# Minibinder variants against a glucose inhibited division A family protein

The target is a glucose inhibited division A family protein from Pseudomonadota.

Target sequence, possibly a single domain: MMTEITCKLLVIGAGPGGYVCAIRAGQLGLDTVIVEAGKLGGTCLNVGCIPSKAMIHVAEEYEKAAHAAAGRTPFGLTAGAPALDFAKAVAWKDGIVGRLNNGVAGLLRKAKVKIVQGRARFRDGKTVVVETETGPKVIRAERIVIATGSGPVELPFLPFGGR

Starting binder: GFDDFFDRFFFETILIQLALLLQLMKENPEDADFVKKLIEDLLEEAAAYFGDDAFDIFSEDDDVWTFEDDDGNRFEVDPDDGEVFFLNQ

The predicted pose of the binder on its target:
């Protein structure tokens, strides 16, 4: 028999609009489940794309070193030729992303939100089947919020965030 | 009204994301300069949404950051350990 879960609110997608919605619902005492196929926090984690900002930070630091090496700083700073270990830069960025993903999970658990890892599909208007590593789970919810894009769906941001 | 709901939700979004970034900075002091840039970006986006008088940062010469919501409630955040204190007067 499939595992069945009932809840007041089901949030599909744990990008910024999704995890914020779920955390606040849980803090308000709503029986809340969030479903995510990928990483909690989604691709970008918050407003703006943190993985990209991390790599831009690395590029900016390299550019500063290159200017110093070429003797082109306006304040006389010089340096030897810079070298960048790109694999280490990516590992640094991945570490930041991973720690933020864990932070999102921590806030969800503190708000008593149930986290289900898997890909959701609708069975009907109030029933969702989630394909998880331990088998399918059926979720029946009174309200469903879809937050599978990079931005919030109808309730959190869309009427005003798009302006 | 409907506008009040979305304004409240976005404000709460900022607070949750700020809490995440402050915890990241606390756990990774070697990355503090980068994380402070992320926090500044977050607060700039909040100012763009609410206007220039919705959030203030008073962290420049102080040990703590002070924030004010659009209802006039104030809270204080210690950037070194991420603790939050409500300063409602």
């Amino acid at each position: 028999m499939m595992t069945e879960i009932t809840c007041k609110l089901l949030v599909i997608g744990a990008g910024p609009g999704g995890y914020v919605c779920a955390i606040r619902a849980g803090q308000l005492g709503l029986d809340t489940v969030i479903v995510e196929a990928g990483k909690l926090g989604g691709t970008c984690l918050n407003v703006g794309c943190i993985p990209s900002k991390a790599m831009i930070h690395v590029a900016e630091e390299y550019e500063k070193a290159a200017h110093a090496a070429a003797g082109r700083t306006p304040f006389g700073l010089t340096a030897g030729a810079p070298a960048l270990d790109f694999a280490k830069a990516v590992a640094w960025k991945d570490g930041i992303v991973g720690r933020l993903n864990n932070g999102v999970a921590g806030l969800l658990r503190k708000a008593k939100v149930k986290i289900v890892q898997g890909r959701a599909r609708f069975r009907d208007g109030k029933t969702v089947v989630v394909e998880t590593e331990t088998g399918p789970k059926v979720i029946r919810a009174e309200r469903i919020v879809i937050a599978t894009g990079s931005g919030p769906v109808e309730l959190p941001f869309l009427p005003f965030g798009g302006r | 009204g409907f506008d009040d709901f979305f304004d409240r939700f976005f404000f709460e979004t900022i607070l949750i994301q700020l809490a995440l970034l402050l915890q990241l900075m606390k756990e990774n002091p070697e990355d503090a300069d980068f994380v402070k840039k992320l926090i500044e970006d977050l607060l700039e986006e909040a100012a763009a949404y609410f206007g220039d008088d919705a959030f203030d940062i008073f962290s420049e010469d102080d040990d703590v950051w002070t924030f004010e919501d659009d209802d006039g409630n104030r809270f204080e955040v210690d950037p070194d350990d991420g603790e939050v204190f409500f300063l409602n007067q």

All structures and effects on binding are predictions, not measurements, and they may be mistaken.

1. The starting binder is the first baseline, and F9Y+T13V+L24S+N28E alters its helix 1 and the following loop. Binder F9 rests on target V20, C21, P156 and F157, T13 on V20, and L24 on R99 and L100, while N28 hydrogen-bonds to R99. The variant ranks worse. V13 and E28 keep their partners, though without the hydrogen bond, but Y9 and S24 only graze the target. Adding a hydroxyl to the ring and shortening the leucine probably both cost nonpolar packing.

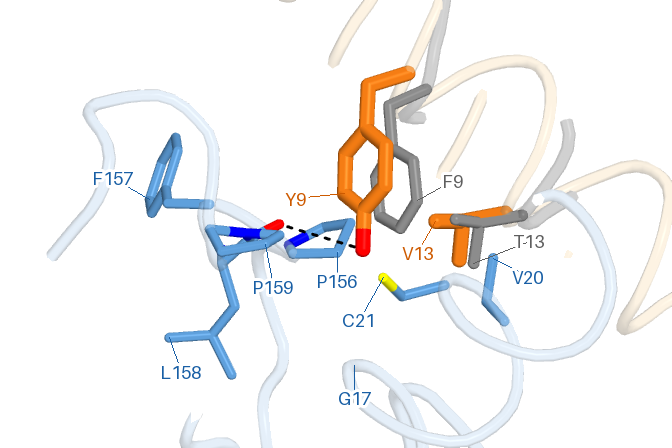
F9Y and T13V near target V20, C21, P156 and F157, with old side chains in gray, new ones in orange and target residues in blue. Here and below, any dashes link polar atoms that lie close in one sampled model; the text follows the consensus of the predictions, so the two can differ.

2. I16L+Q17G+L24Y+D41Y spans both helices. Binder I16 lies against target V20, I23 and R24, Q17 hydrogen-bonds to the V47 backbone, L24 meets R99 and L100, and D41 forms a salt bridge with K53. Predicted affinity decreases sharply. The binder cannot be placed reliably, so its new contacts are unknown. A helix-weakening glycine and the loss of a charge partner for target K53 are plausible causes.

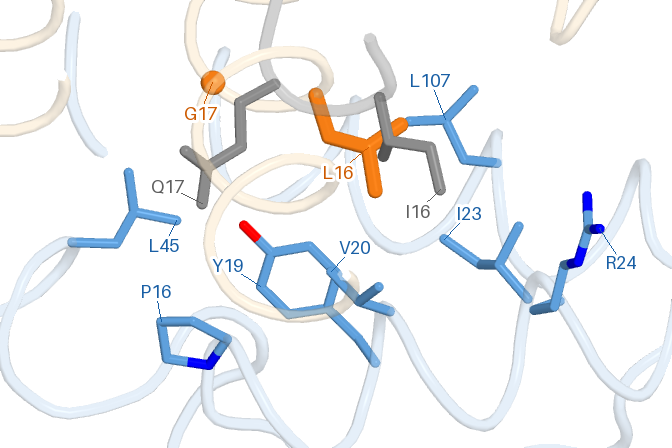
I16L and Q17G near target V20, I23, R24 and L45.

3. T13M+Q17N+L20R follows one face of helix 1. Binder T13 touches target V20, Q17 touches N46 and V47, and L20 sits among Y19, G103, V104 and L107. This variant ranks far worse and yields no dependable complex. Arginine may be hard to bury in that largely nonpolar patch, although its effect cannot be separated from the others.

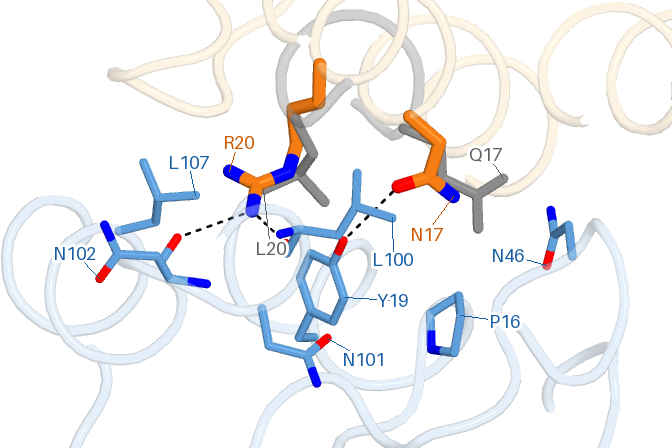
L20R and Q17N near target Y19, N46, L100 and L107.

4. In F6L+F9L+I16T+D31L, binder F6 starts on target L155, and F9 and I16 flank V20. D31, in helix 2, hydrogen-bonds to target W92 and pairs with R99. The replacements are predicted to impair binding. L9 now packs only on target P152, which L6 brushes, and T16 meets Y19 and V20 but leaves I23 and R24. L31 trades polar bonds for packing on target W92 and I96. The smaller helix 1 side chains may cover the target less well.

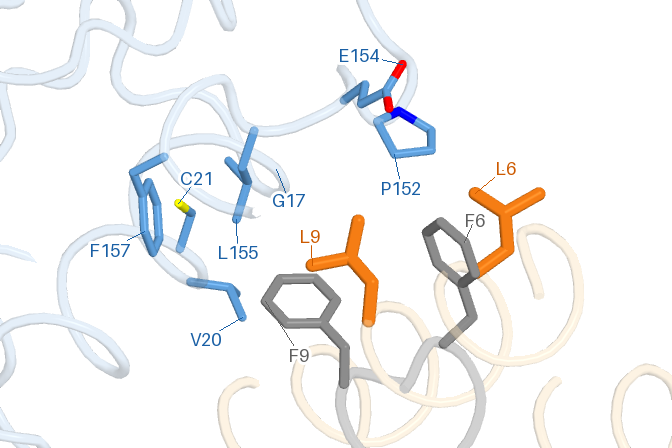
F9L and F6L near target V20, C21, P152 and L155.

5. F6L+T13Q+L20V+N28D changes the binder residues facing target L155, V20, the patch around V104, and R99, respectively. Predicted affinity decreases. The binder shifts, L6 loses steady contact, and binder V20 retains only target L107. Q13 stays on target V20, and D28 gains a salt bridge to R99. Valine is probably too short to span the patch that leucine covers.

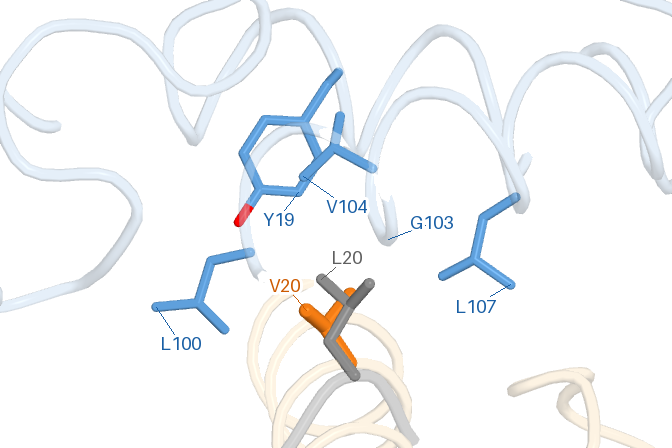
L20V near target Y19, G103, V104 and L107.

6. F2Y+T13L+D31I replaces binder F2, which has no stable partner, T13 on target V20, and D31 on W92 and R99. The result ranks worse. Y2 stays free, L13 keeps target V20, and I31 lies on W92 and I96 without aspartate's polar bonds. Binder F9 also loses target C21, and K37 its hydrogen bond to H57. These losses may together outweigh the new packing.

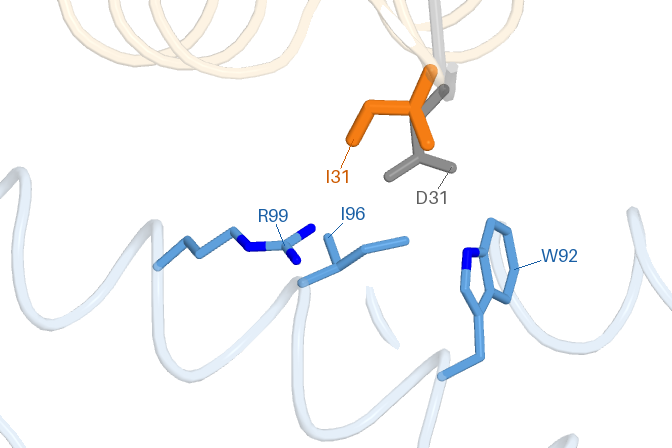
D31I near target W92, I96 and R99.

7. F5L+L20F+L21H+N28Q involves binder F5 on target L155, L20 on the V104 patch, and N28 on R99. Binder L21 lightly touches target N46, I50 and L100. The set is predicted to impair binding severely, and no reliable arrangement emerges. A rigid ring at position 20 may fit poorly, and histidine may be too polar for position 21.

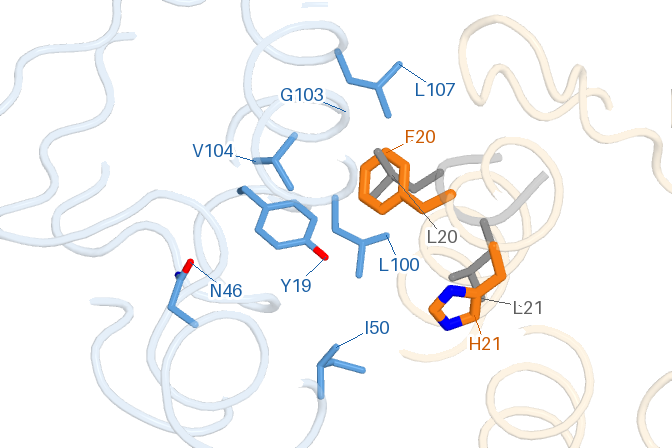
L20F and L21H near target Y19, I50, L100 and V104.

8. G1S+F6A+T13I changes the binder's free first residue, F6 on target L155, and T13 on target V20. Predicted affinity increases, and this variant becomes the baseline. S1 and A6 make no lasting contact, while I13 remains on V20. Elsewhere, binder I16 gains target Y19, D80 forms a salt bridge with K110, and G82 makes a backbone hydrogen bond with R24. Isoleucine keeps threonine's branching with more nonpolar surface, which may help, but its contribution is not isolated.

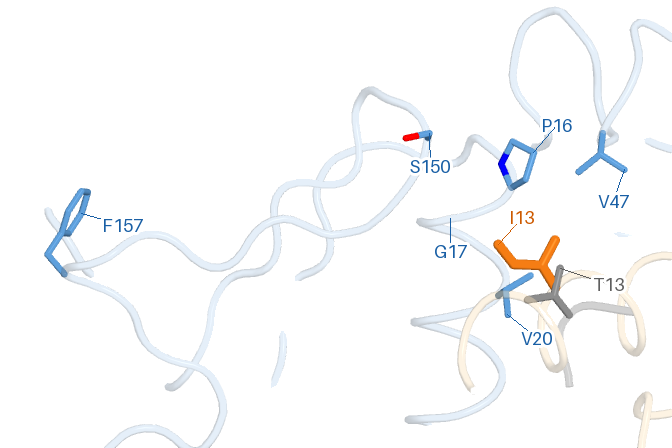
T13I near target P16, G17, V20 and V47.

9. F9V+E12G+F34Y+D81L reaches across the interface. Binder F9 covers target G17, V20, C21 and P152, and E12 pairs with R24. F34, in helix 2, nestles among target K53, A54, H57, W92 and I96, and loop residue D81 makes backbone hydrogen bonds with R24 and Q27. The variant ranks far worse, with no trustworthy placement. Reduced packing, a missing salt bridge and a hydroxyl in a crowded site could each contribute.

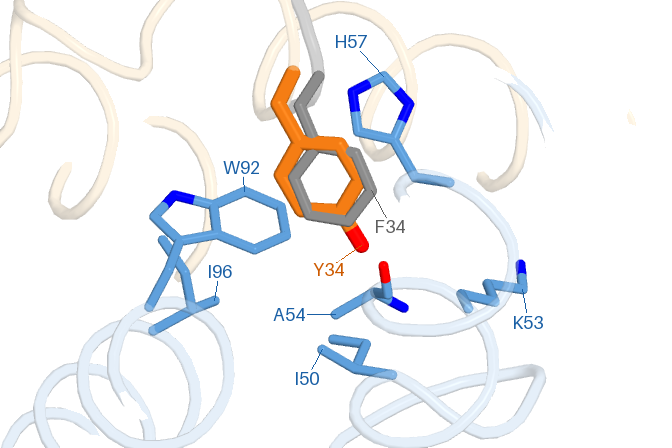
F34Y near target K53, A54, H57, W92 and I96.

10. I16T+L21F+D31L replaces binder I16, on target Y19, V20, I23 and R24; L21, just reaching I50 and L100; and D31, bonded to W92 and R99. Predicted affinity is about unchanged, and the baseline stays. T16 keeps target V20 and hydrogen-bonds to R24, F21 settles on I50 and L100, and L31 rests on W92 and I96. The added packing may offset losses that include the bonds from binder D80 and G82.

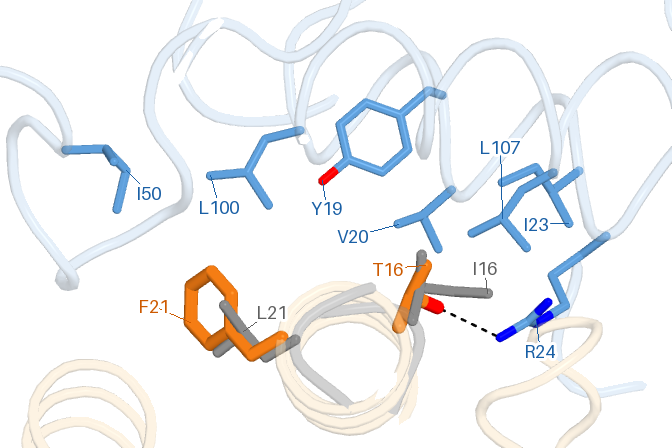
I16T and L21F near target V20, R24, I50 and L100.

11. F9Q+L20I+N28W alters binder F9 beside target V20 and C21, L20 on the V104 patch, and N28 on R99. A large decrease in predicted affinity follows. Q9 merely skims target P152, I20 misses G103, and W28 leans on R99 without a hydrogen bond. The salt bridge from binder D80 also disappears. Losing the ring at position 9 is a likely cost, and isoleucine's different shape may add to it.

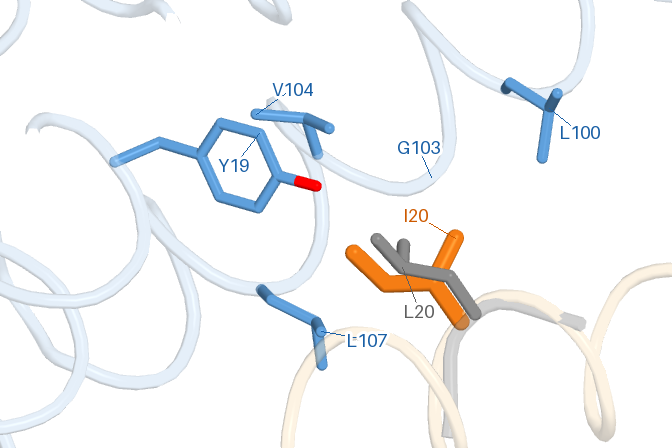
L20I near target Y19, G103, V104 and L107.

12. I13F+L20M+G82D changes binder I13 on target V20, L20 on the V104 patch, and G82, in strand 4, with its backbone hydrogen bond to R24. It ranks far worse. F13 spreads onto target P16, N46 and V47, but M20 loses Y19 and G103, and D82 finds no stable partner. Binder I16 also leaves target Y19 and R24. The bulky ring may gain its contacts by displacing its neighbors.

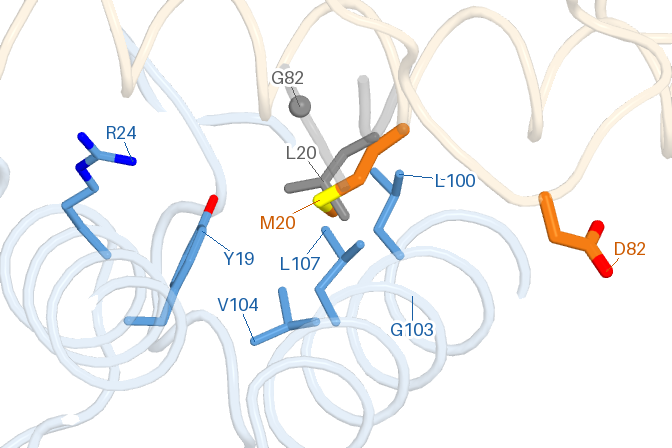
L20M and G82D near target Y19, R24, V104 and L107.

13. In F10L+Q17R+L21F+D80A, binder F10 initially grazes target V47, Q17 engages N46 and the V47 backbone, L21 brushes I50 and L100, and D80 pairs with K110. The variant ranks about level with the baseline and is not adopted. L10, R17 and A80 make little or no contact, while F21 again lies on target I50 and L100. Either the ring compensates, or the lost polar bonds contribute little.

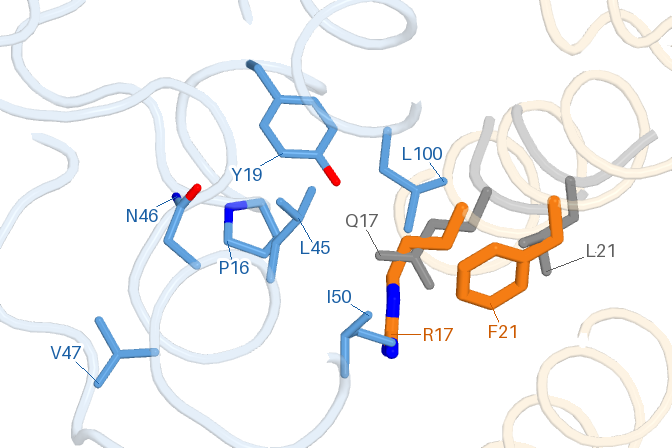
Q17R and L21F near target Y19, N46, I50 and L100.

14. N28D+F58V+T66V+E83Q replaces binder N28, hydrogen-bonded to target R99, and E83, paired with target R24. F58 and T66, in strands 1 and 2, have no steady target contact. The set is predicted to improve binding and becomes the baseline. D28 only grazes target R99, Q83 only grazes R24 and Q27, and both valines stay clear. However, binder E27 gains a salt bridge to target R99, and L24 reaches I96. The new side chains' own contacts do not explain the gain, which may be indirect.

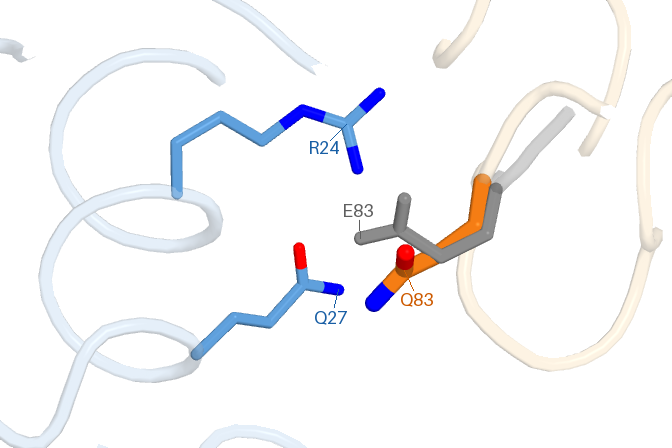
E83Q near target R24 and Q27.

15. R8Y+Q17I+D80Y+V84Q includes two binder residues without stable partners, R8 and V84. Q17 now hydrogen-bonds to target Y19 and N46 and rests on L45, while D80 bonds to K110. Predicted affinity decreases greatly. I17 retains only packing on target N46, Y8 and Y80 make glancing contact, and Q84 stays free. Binder E27 loses target R99. Lost polar bonds may matter, but variant 13 tolerates replacing both Q17 and D80, so this is at most a partial explanation.

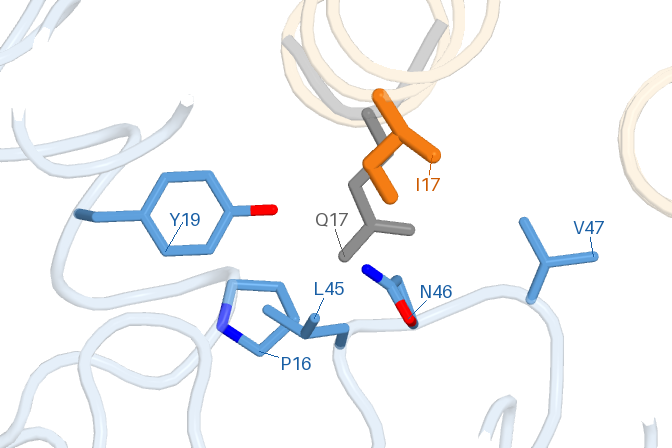
Q17I near target Y19, L45 and N46.

16. R8Q+P79L+G82E changes the binder's unengaged R8, loop residue P79 at the edge of target L107, and G82, bonded to target R24. This combination ranks far worse. Q8 and L79 have no steady contact, and E82 only brushes target L107 and K110. Binder I16 loses target R24, Q17 its bond to Y19, and D80 its salt bridge to K110. Proline and glycine may set a turn that seats this part of the binder.

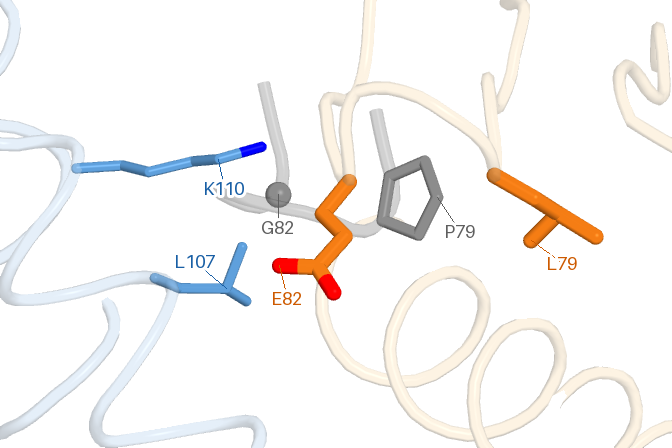
G82E and P79L near target L107 and K110, with the old binder overlaid on the new pose.

17. L21Y+V66I+Q83E+F86Y replaces binder L21, now on target L45, and Q83, lightly touching R24 and Q27, along with the noncontacting strand residues V66 and F86. Predicted binding is essentially unchanged, so the baseline stands. Y21 moves onto target L100, E83 makes the same light contacts, and I66 and Y86 stay clear. Position 21 appears to exchange one packing partner for a comparable one.

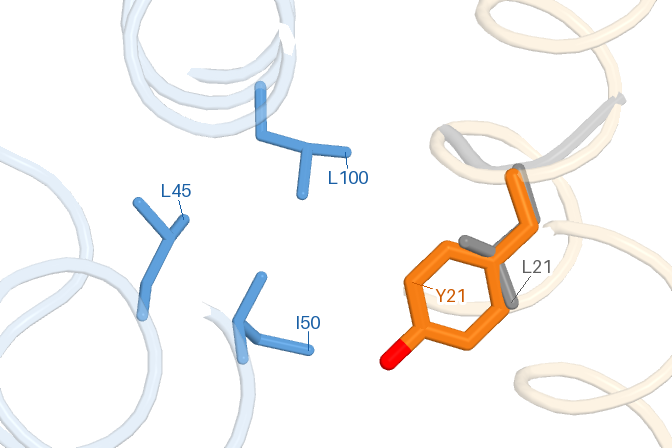
L21Y near target L45, I50 and L100.

The best design is variant 14, which carries G1S+F6A+T13I+N28D+F58V+T66V+E83Q. It ranks better than the start and has a confidently predicted interface.

Final binder: SFDDFADRFFFEIILIQLALLLQLMKEDPEDADFVKKLIEDLLEEAAAYFGDDAFDIVSEDDDVWVFEDDDGNRFEVDPDDGQVFFLNQ

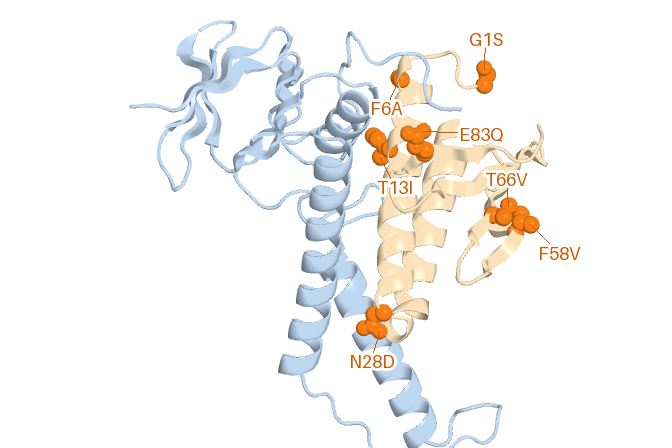
The final complex, with the target in pale blue, the binder in pale orange and side chains that differ from the start as orange spheres.

The predictions favor a nonpolar stripe along binder helix 1: phenylalanine at 9 on target G17, V20, C21 and P152, isoleucines at 13 and 16 around V20, leucine at 20 on Y19, G103, V104 and L107, and leucine at 24 on I96, R99 and L100. Every variant that replaces binder F9, L20 or L24 ranks worse, though always alongside other replacements. In helix 2, F34 and L38 supply further nonpolar packing around target K53.

Around this core, the favored design sets acidic side chains against the target's basic ones: binder E12 with R24, E27 and D31 with R99, D41 with K53, and D80 with K110. Binder Q17 adds hydrogen bonds to target Y19 and N46. Binder positions 16, 17, 31 and 80 can change without a net predicted loss in variants that also carry L21F, and position 21 accepts leucine, phenylalanine or tyrosine. The predictions argue against smaller or more polar side chains at 9, a different shape or charge at 20, glycine within helix 1, and acidic replacements for G82.